# Fitting a minibinder to an actinomycete HEPN domain

A surface that mixes oily side chains with charges of both signs poses a double problem: a binder must cover the nonpolar parts while leaving each charge either a partner or access to water. The target here, a HEPN domain-containing protein from Actinomycetes, presents such a surface, formed mostly by helices. The binder has 92 residues and approaches through its third and fourth helices.

Target sequence: MKSDLDASYDRYKSGLSTVDIPLQEDLHKYMCIRLSGYLEQLLFEAVCGFINSVSGGPAKNFALSYFRRAPNLTPEALRDLVARFGEPWASELANFLDVDQRGNSLGNLMAVRNKVAHGQGYRGGQLNVATYKKLVDDLHSWVVQRMLA

Starting binder: RILRARFGSLTLAEAQELFRYVLRNFANDPDERGALEYLAEGLISRFEGGEVSPADVARALAFIIEDLASVYGKSDSAERIERELERILKRR

Here is the predicted structure of the unmutated complex.
Amino acid sequence: MKSDLDASYDRYKSGLSTVDIPLQEDLHKYMCIRLSGYLEQLLFEAVCGFINSVSGGPAKNFALSYFRRAPNLTPEALRDLVARFGEPWASELANFLDVDQRGNSLGNLMAVRNKVAHGQGYRGGQLNVATYKKLVDDLHSWVVQRMLA
Amino acid sequence: RILRARFGSLTLAEAQELFRYVLRNFANDPDERGALEYLAEGLISRFEGGEVSPADVARALAFIIEDLASVYGKSDSAERIERELERILKRR
Repeated sequence: MKSDLDASYDRYKSGLSTVDIPLQEDLHKYMCIRLSGYLEQLLFEAVCGFINSVSGGPAKNFALSYFRRAPNLTPEALRDLVARFGEPWASELANFLDVDQRGNSLGNLMAVRNKVAHGQGYRGGQLNVATYKKLVDDLHSWVVQRMLA
Repeated sequence: RILRARFGSLTLAEAQELFRYVLRNFANDPDERGALEYLAEGLISRFEGGEVSPADVARALAFIIEDLASVYGKSDSAERIERELERILKRR
């Protein structure tokens, strides 16, 4: 649900100034975890929705059972997933990720959960979270336009 | 919103217990739950290290708990969370 994520991001922004600066870092981490989780849910739901719309019967059931992927959606994993659907999507995704360093930003965002789980410092600030939110908005539009149109 | 008003009366241990309840019952992804648990431990360690007051940590945890409930919650999520909060408070 994109609208729930947007509301969560708005609460994060408006609430950030109400906590002490050391705790603001923890809210940045929280929002990054939420953003990365949304992207994985989006991709899973979009792929399943597309398969449901274009297939049926035992072939549909087999295809859906195959898409129980692990949650680490690196840029490489995303390219591989989309490439399974062939052209034009494979090339369009490659171009999408090359614009504005989206591939690098995606890799950094998707790694936040691992960094937090290992006790590693995440030094991102509000501007990094805003960059990740923009990436999520852009990828949401890319996916919806192609898989859920 | 109701949780935030009452959350200020919780100890950090009680707040952490409520946080784990919310994650266990509403967040489905084990990797996300693990990262969020580590985040909560990091918040608590800031208090133990003397970097922030316990009240500030409690406010940050309350924000996260309420946000998670609004995002992951089912139609009865507020009632279930309020019941767990009352159970935790009753043990005092």

No affinity here is measured; every structure and outcome is a prediction. Each mutant is made from, and compared with, the best design so far, called the incumbent. Replaced residues always belong to the binder, and the residues they touch belong to the target.

## The fourth helix and its polar partners

Asp56Gln alters an aspartate that lies close to the like-charged Asp20, in a target loop. The mutant ranks better and becomes the incumbent. Gln56 packs against Val19 and Asp20 and hydrogen bonds to the Asp20 backbone, while binder Arg59 gains contact with Val19. The neutral amide probably helps by removing repulsion and supplying a hydrogen bond donor.

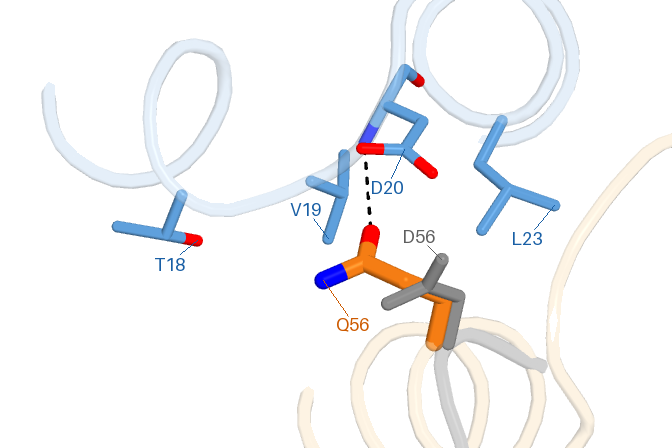
Asp56Gln beside target Thr18, Val19, Asp20 and Leu23, with the old side chain gray, the new one orange and target residues blue. Dashes in these pictures mark polar contacts in a single prediction; a bond that most other predictions lack is treated as absent in the text.

Leu39Trp/Asp67Tyr/Ser70Glu changes both contacting helices. Leu39 rests on Asp26, Lys29 and Tyr30. Asp67 hydrogen bonds to Ser8 and Tyr30 and forms salt bridges with Arg11 and Arg34, and Ser70 hydrogen bonds to Arg11. The result is a large predicted loss, and the incumbent stays. The mutant cannot be placed reliably on the target, so its contacts are unknown. Crowding by the aromatic rings and loss of the aspartate's polar network are both plausible causes.

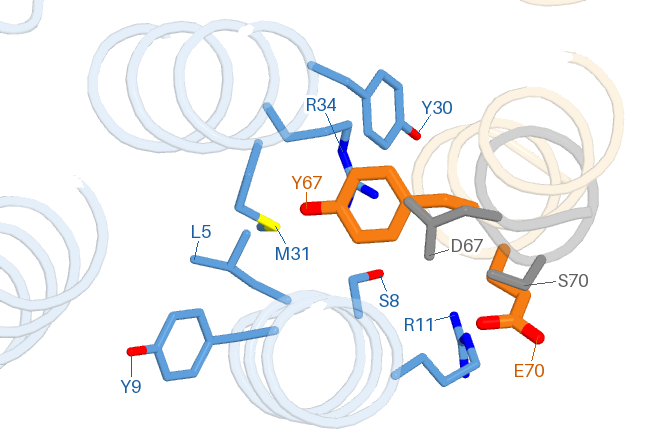
Asp67Tyr and Ser70Glu, overlaid on the incumbent's pose, near target Ser8, Arg11, Tyr30 and Arg34.

## Nonpolar contacts along both helices

In Tyr38Val/Leu43Ile/Leu85Ala, the original tyrosine covers Val116, Ala117 and Gly119, Leu43 touches Asp26, and Leu85 has no lasting target contact. Predicted affinity is higher, and all three replacements are carried forward. Val38 keeps Val116 and Ala117, Ile43 keeps Asp26, and binder Ala35 now reaches Ala117. A smaller residue at 38 may let the third helix settle closer, although no replacement can be credited separately.

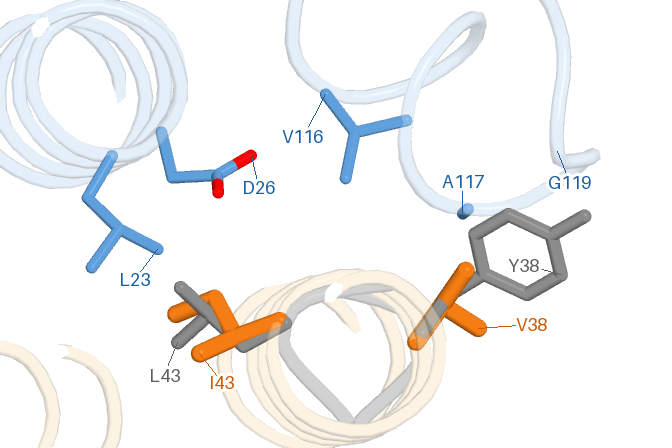
Tyr38Val and Leu43Ile with target Leu23, Asp26, Val116, Ala117 and Gly119.

Ile64Lys replaces a side chain lying against Leu27 and Tyr30. The modelled interaction gets much weaker, so the isoleucine stays. Lysine retains Tyr30 but loses Leu27, and the binder shifts, with its Ala35 and Val38 both leaving Ala117. The likely cause is the cost of taking a charged group out of water and into a nonpolar patch.

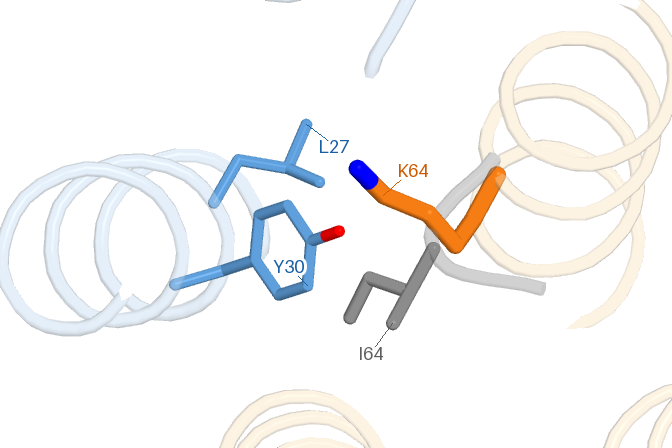
Ile64Lys beside target Leu27 and Tyr30.

Val38Ile adds a methylene group to the residue touching Val116 and Ala117. The ranking is essentially unchanged, and valine is retained. Isoleucine meets the same partners, suggesting that the extra carbon finds little more to cover.

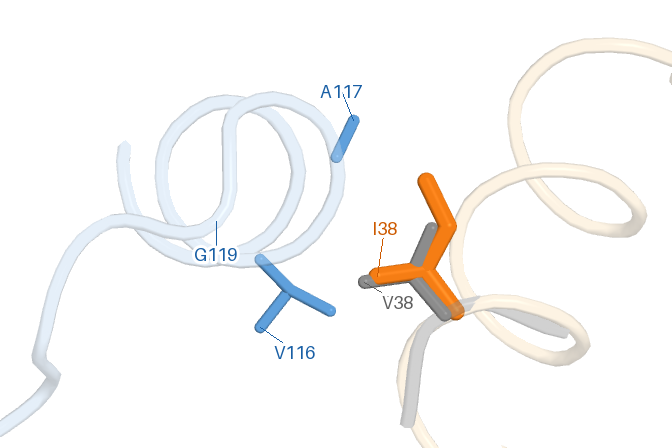
Val38Ile with target Val116, Ala117 and Gly119.

Next comes Ala35Ile/Ser70His/Val71Ala. Ala35 contacts Ile33 and Ala117, Ser70 hydrogen bonds to Arg11, and Val71 leans on Arg34. The combination brings a predicted gain and becomes the incumbent. Ile35 spans Ile33, Arg113 and Val116, His70 packs against Arg11 in place of the hydrogen bond, and Ala71 only grazes Arg34. Binder Asp29 also no longer lies near the like-charged target Glu40. Fuller nonpolar coverage at 35 is an attractive explanation, but the three replacements are not tested apart.

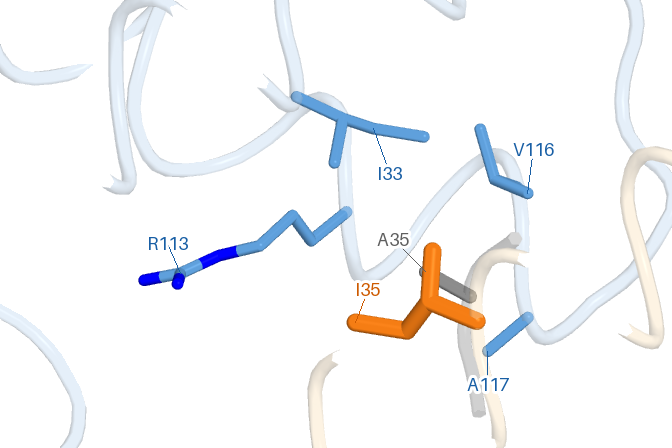
Ala35Ile among target Ile33, Arg113, Val116 and Ala117.

## Around the target's Tyr12, Leu23 and Leu27

Ala40Leu/Val52Ser/Phe63Val involves an alanine with no persistent target contact, a loop valine on Pro22 and Leu23, and a phenylalanine against Arg11, Tyr12 and Leu27. Predicted affinity hardly moves, and the incumbent stands. Leu40 remains out of contact. Ser52 gives up Pro22 but hydrogen bonds to Asp20, while Val63 keeps Leu27 and exchanges its other partners for Gly15. These gains and losses may roughly cancel.

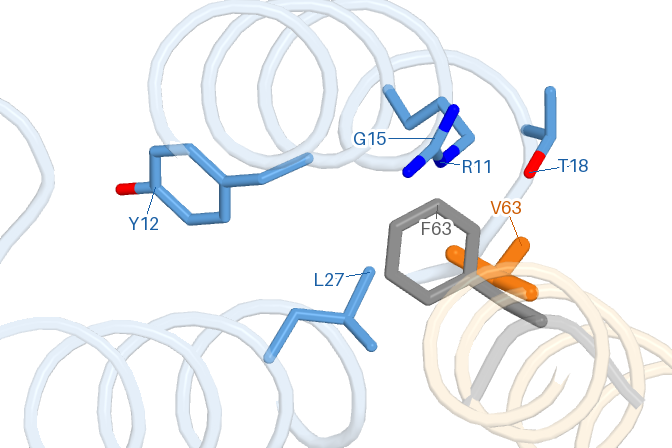
Phe63Val near target Arg11, Tyr12, Gly15, Thr18 and Leu27.

Leu36Phe/Phe63Val/Ile88Leu puts the same replacement at 63 in different company. Leu36 sits on Tyr30 and Ile33, and Ile88 makes no regular target contact. The set is predicted to be tolerated, without displacing the incumbent. Phe36 keeps the leucine's partners, Leu88 stays clear of the target, and Val63 again touches Gly15 and Leu27. Both contacting positions seem to accept nonpolar side chains of different sizes.

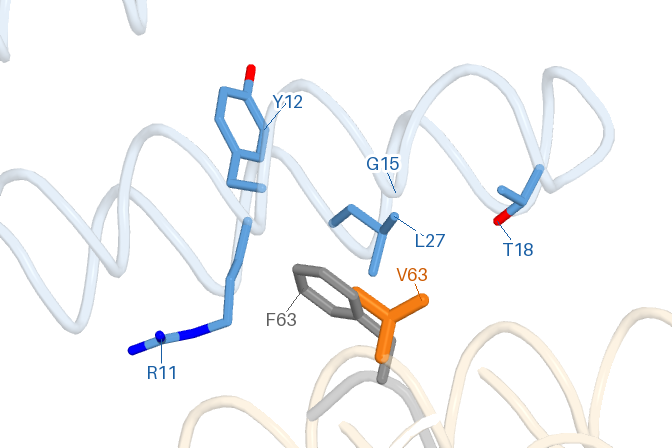
Phe63Val, from the mutant that also carries Leu36Phe, with target Arg11, Tyr12, Gly15 and Leu27.

Phe63Ile changes only the ring that meets Arg11, Tyr12 and Leu27. This mutant ranks about level, so phenylalanine remains. Ile63 contacts Gly15 and Leu27, and binder Gln56 adds a hydrogen bond to the target's Thr18 backbone. Aromaticity appears dispensable here, perhaps because an aliphatic side chain still covers Leu27.

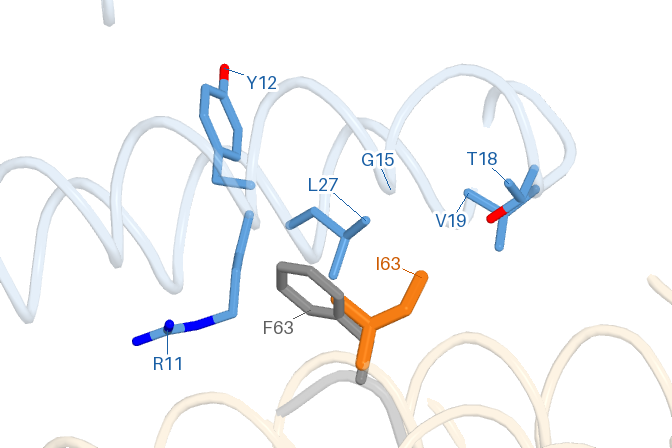
Phe63Ile with target Arg11, Tyr12, Gly15, Val19 and Leu27.

## The middle of the interface and its rim

Ile35Glu/Ala60Trp/His70Asn replaces the isoleucine on Ile33, Arg113 and Val116, an alanine on Leu23, and the histidine on Arg11. It is predicted to be severely damaging and is discarded. Glu35 forms a salt bridge with Arg113 but loses Val116, Asn70 still touches Arg11, and Trp60 extends to Asp26. Binder Arg46 loses its salt bridge with Glu25 and its packing against Pro22 and Asp26. The tryptophan may crowd that arginine aside, and the glutamate may suit its nonpolar neighbours poorly; their effects cannot be separated.

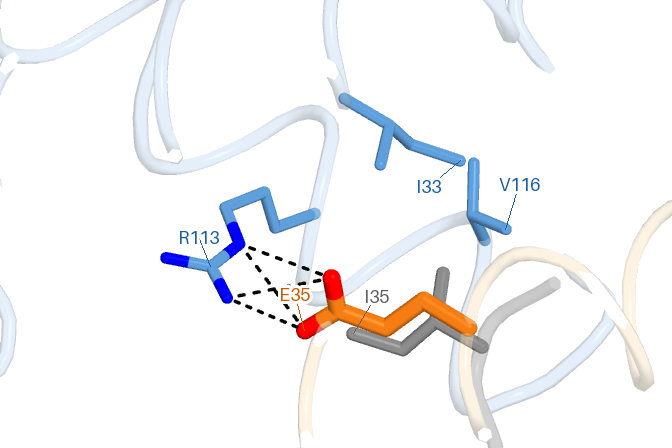
Ile35Glu beside target Ile33, Arg113 and Val116.

In Leu36Phe/Gly42Gln/Glu66Asp, only the leucine starts with steady partners, Tyr30 and Ile33. The modelled interaction is about as strong as before, and nothing is adopted. Phe36 keeps both partners, Gln42 hydrogen bonds to Lys29 and the Val116 backbone, and Asp66 brushes Arg11. The new hydrogen bonds may do little more than replace bonds to water.

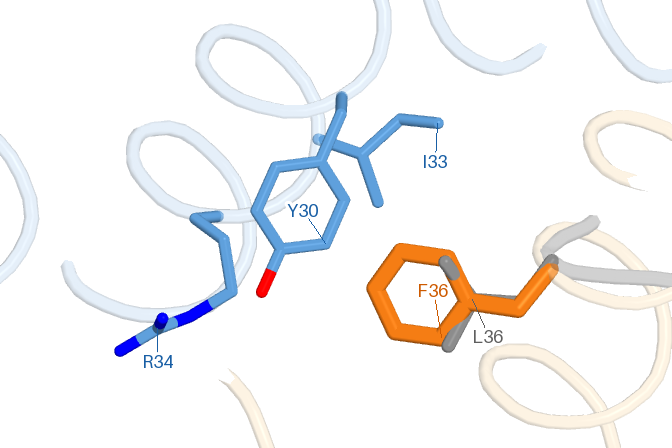
Leu36Phe with target Tyr30, Ile33 and Arg34.

Leu36Phe/Val52Ser/Ser75Asp alters the leucine on Tyr30 and Ile33, the valine on Pro22 and Leu23, and a loop serine with no stable target contact. There is no clear predicted gain or loss, leaving the incumbent in place. Phe36 preserves its packing, Ser52 touches Leu23 and hydrogen bonds to Asp20, and Asp75 finds no partner. Binder Glu51 picks up Pro22, possibly compensating for the missing valine.

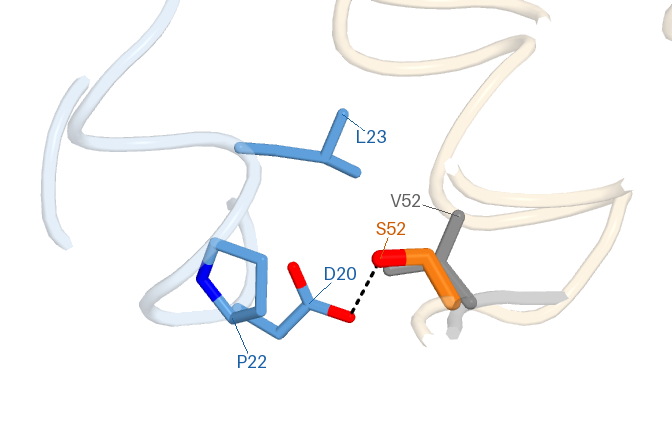
Val52Ser near target Asp20, Pro22 and Leu23.

## The target's basic side chains and loop edge

Asp67Trp replaces only the aspartate bonded to Ser8, Tyr30, Arg11 and Arg34. The mutant ranks far worse, and aspartate is kept. Tryptophan packs against Arg11, Tyr12, Leu27 and Tyr30, but the hydrogen bonds and salt bridges disappear. Added nonpolar contact apparently cannot make up for a carboxylate matched to nearby hydroxyls and arginines. The same loss could contribute to the earlier result with Tyr67.

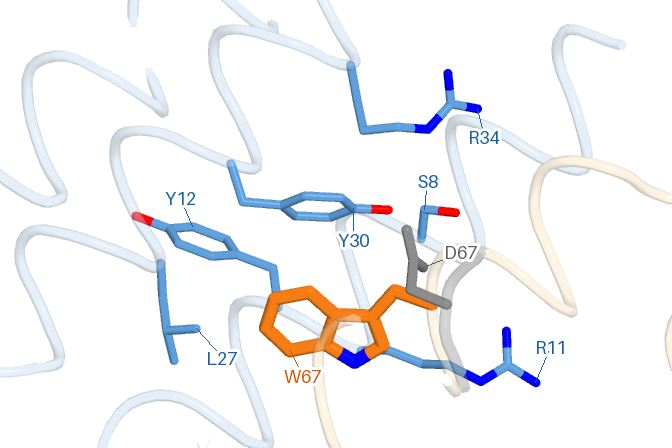
Asp67Trp among target Ser8, Arg11, Tyr12, Leu27, Tyr30 and Arg34.

Leu12Ala/Gly42Gln/Val52Ser changes two residues without lasting target contacts, along with the valine on Pro22 and Leu23. Predicted affinity is much the same, so the incumbent holds. Ala12 stays out of contact, Gln42 hydrogen bonds to Lys29, and Ser52 again trades Pro22 for Asp20. As in the other Ser52 mutants, binder Arg46 loses packing on Asp26 and gains Leu23, suggesting a rearrangement with little net benefit.

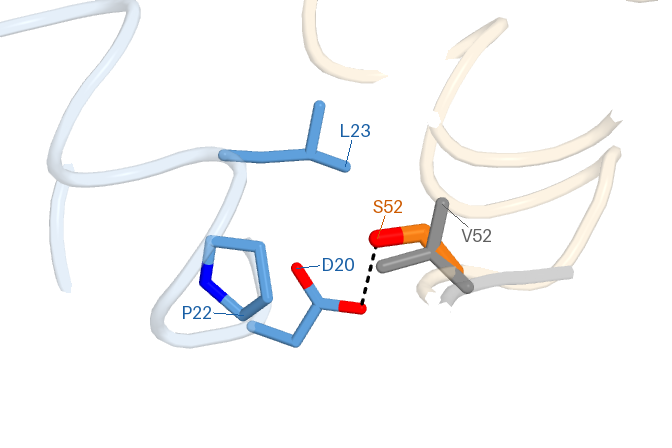
Val52Ser, from the mutant that also carries Gly42Gln, with target Asp20, Pro22 and Leu23.

Ile35Val/Phe63Met/Ala71Asn acts on the isoleucine touching Ile33, Arg113 and Val116, the phenylalanine touching Arg11, Tyr12 and Leu27, and the alanine grazing Arg34. The mutant ranks alongside the incumbent and is not taken forward. Val35 keeps Ile33 and Val116, Met63 meets Gly15 and Leu27, and Asn71 hydrogen bonds to Ser8 and Arg34. The retained nonpolar contacts probably suffice, with the new bonds perhaps offsetting some lost packing.

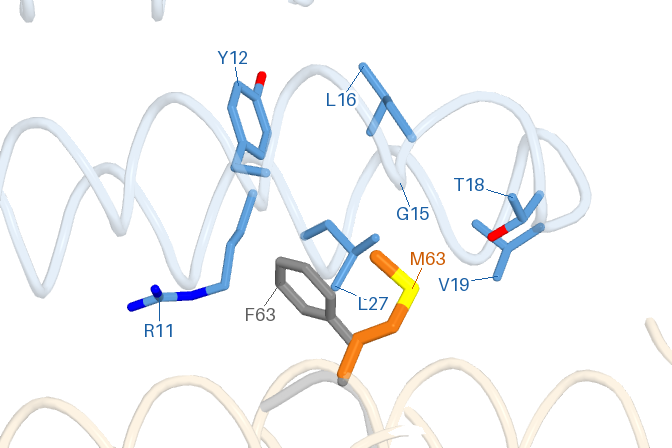
Phe63Met near target Arg11, Tyr12, Gly15, Val19 and Leu27.

## What the site asks of a binder

The best design overall carries Ala35Ile/Tyr38Val/Leu43Ile/Asp56Gln/Ser70His/Val71Ala/Leu85Ala. It ranks far better than the starting binder, and its interface is modelled with confidence.

Final binder: RILRARFGSLTLAEAQELFRYVLRNFANDPDERGILEVLAEGIISRFEGGEVSPAQVARALAFIIEDLAHAYGKSDSAERIEREAERILKRR

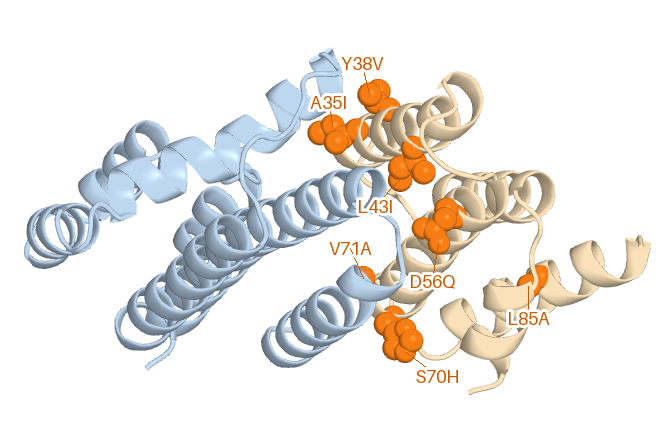
The final complex, with the target pale blue, the binder pale orange and side chains that differ from the start shown as orange spheres.

The predictions favor a nonpolar core, with binder Leu36, Leu39, Ile64 and Leu68 gathered around target Tyr30 and its neighbours Leu27 and Ile33. Branched aliphatic residues suit positions 35 and 38, facing target Val116 and Ala117. Position 63 accepts several nonpolar side chains that reach Leu27, and position 36 also tolerates phenylalanine.

Around this core, the predictions favor aspartate at 67, paired with target Arg11 and Arg34, and neutral glutamine at 56, beside target Asp20. Binder Arg46, never itself replaced, pairs with target Glu25 and Asp26. Extra hydrogen bonds from positions 42, 52 and 71 bring no evident predicted gain in the combinations tried.

The clearest features to avoid are a positive charge at 64, a bulky aromatic in place of Asp67, and a negative charge at 56. Tryptophan at 39 or 60 and glutamate at 35 or 70 also deserve caution, although each appears only in company with other replacements.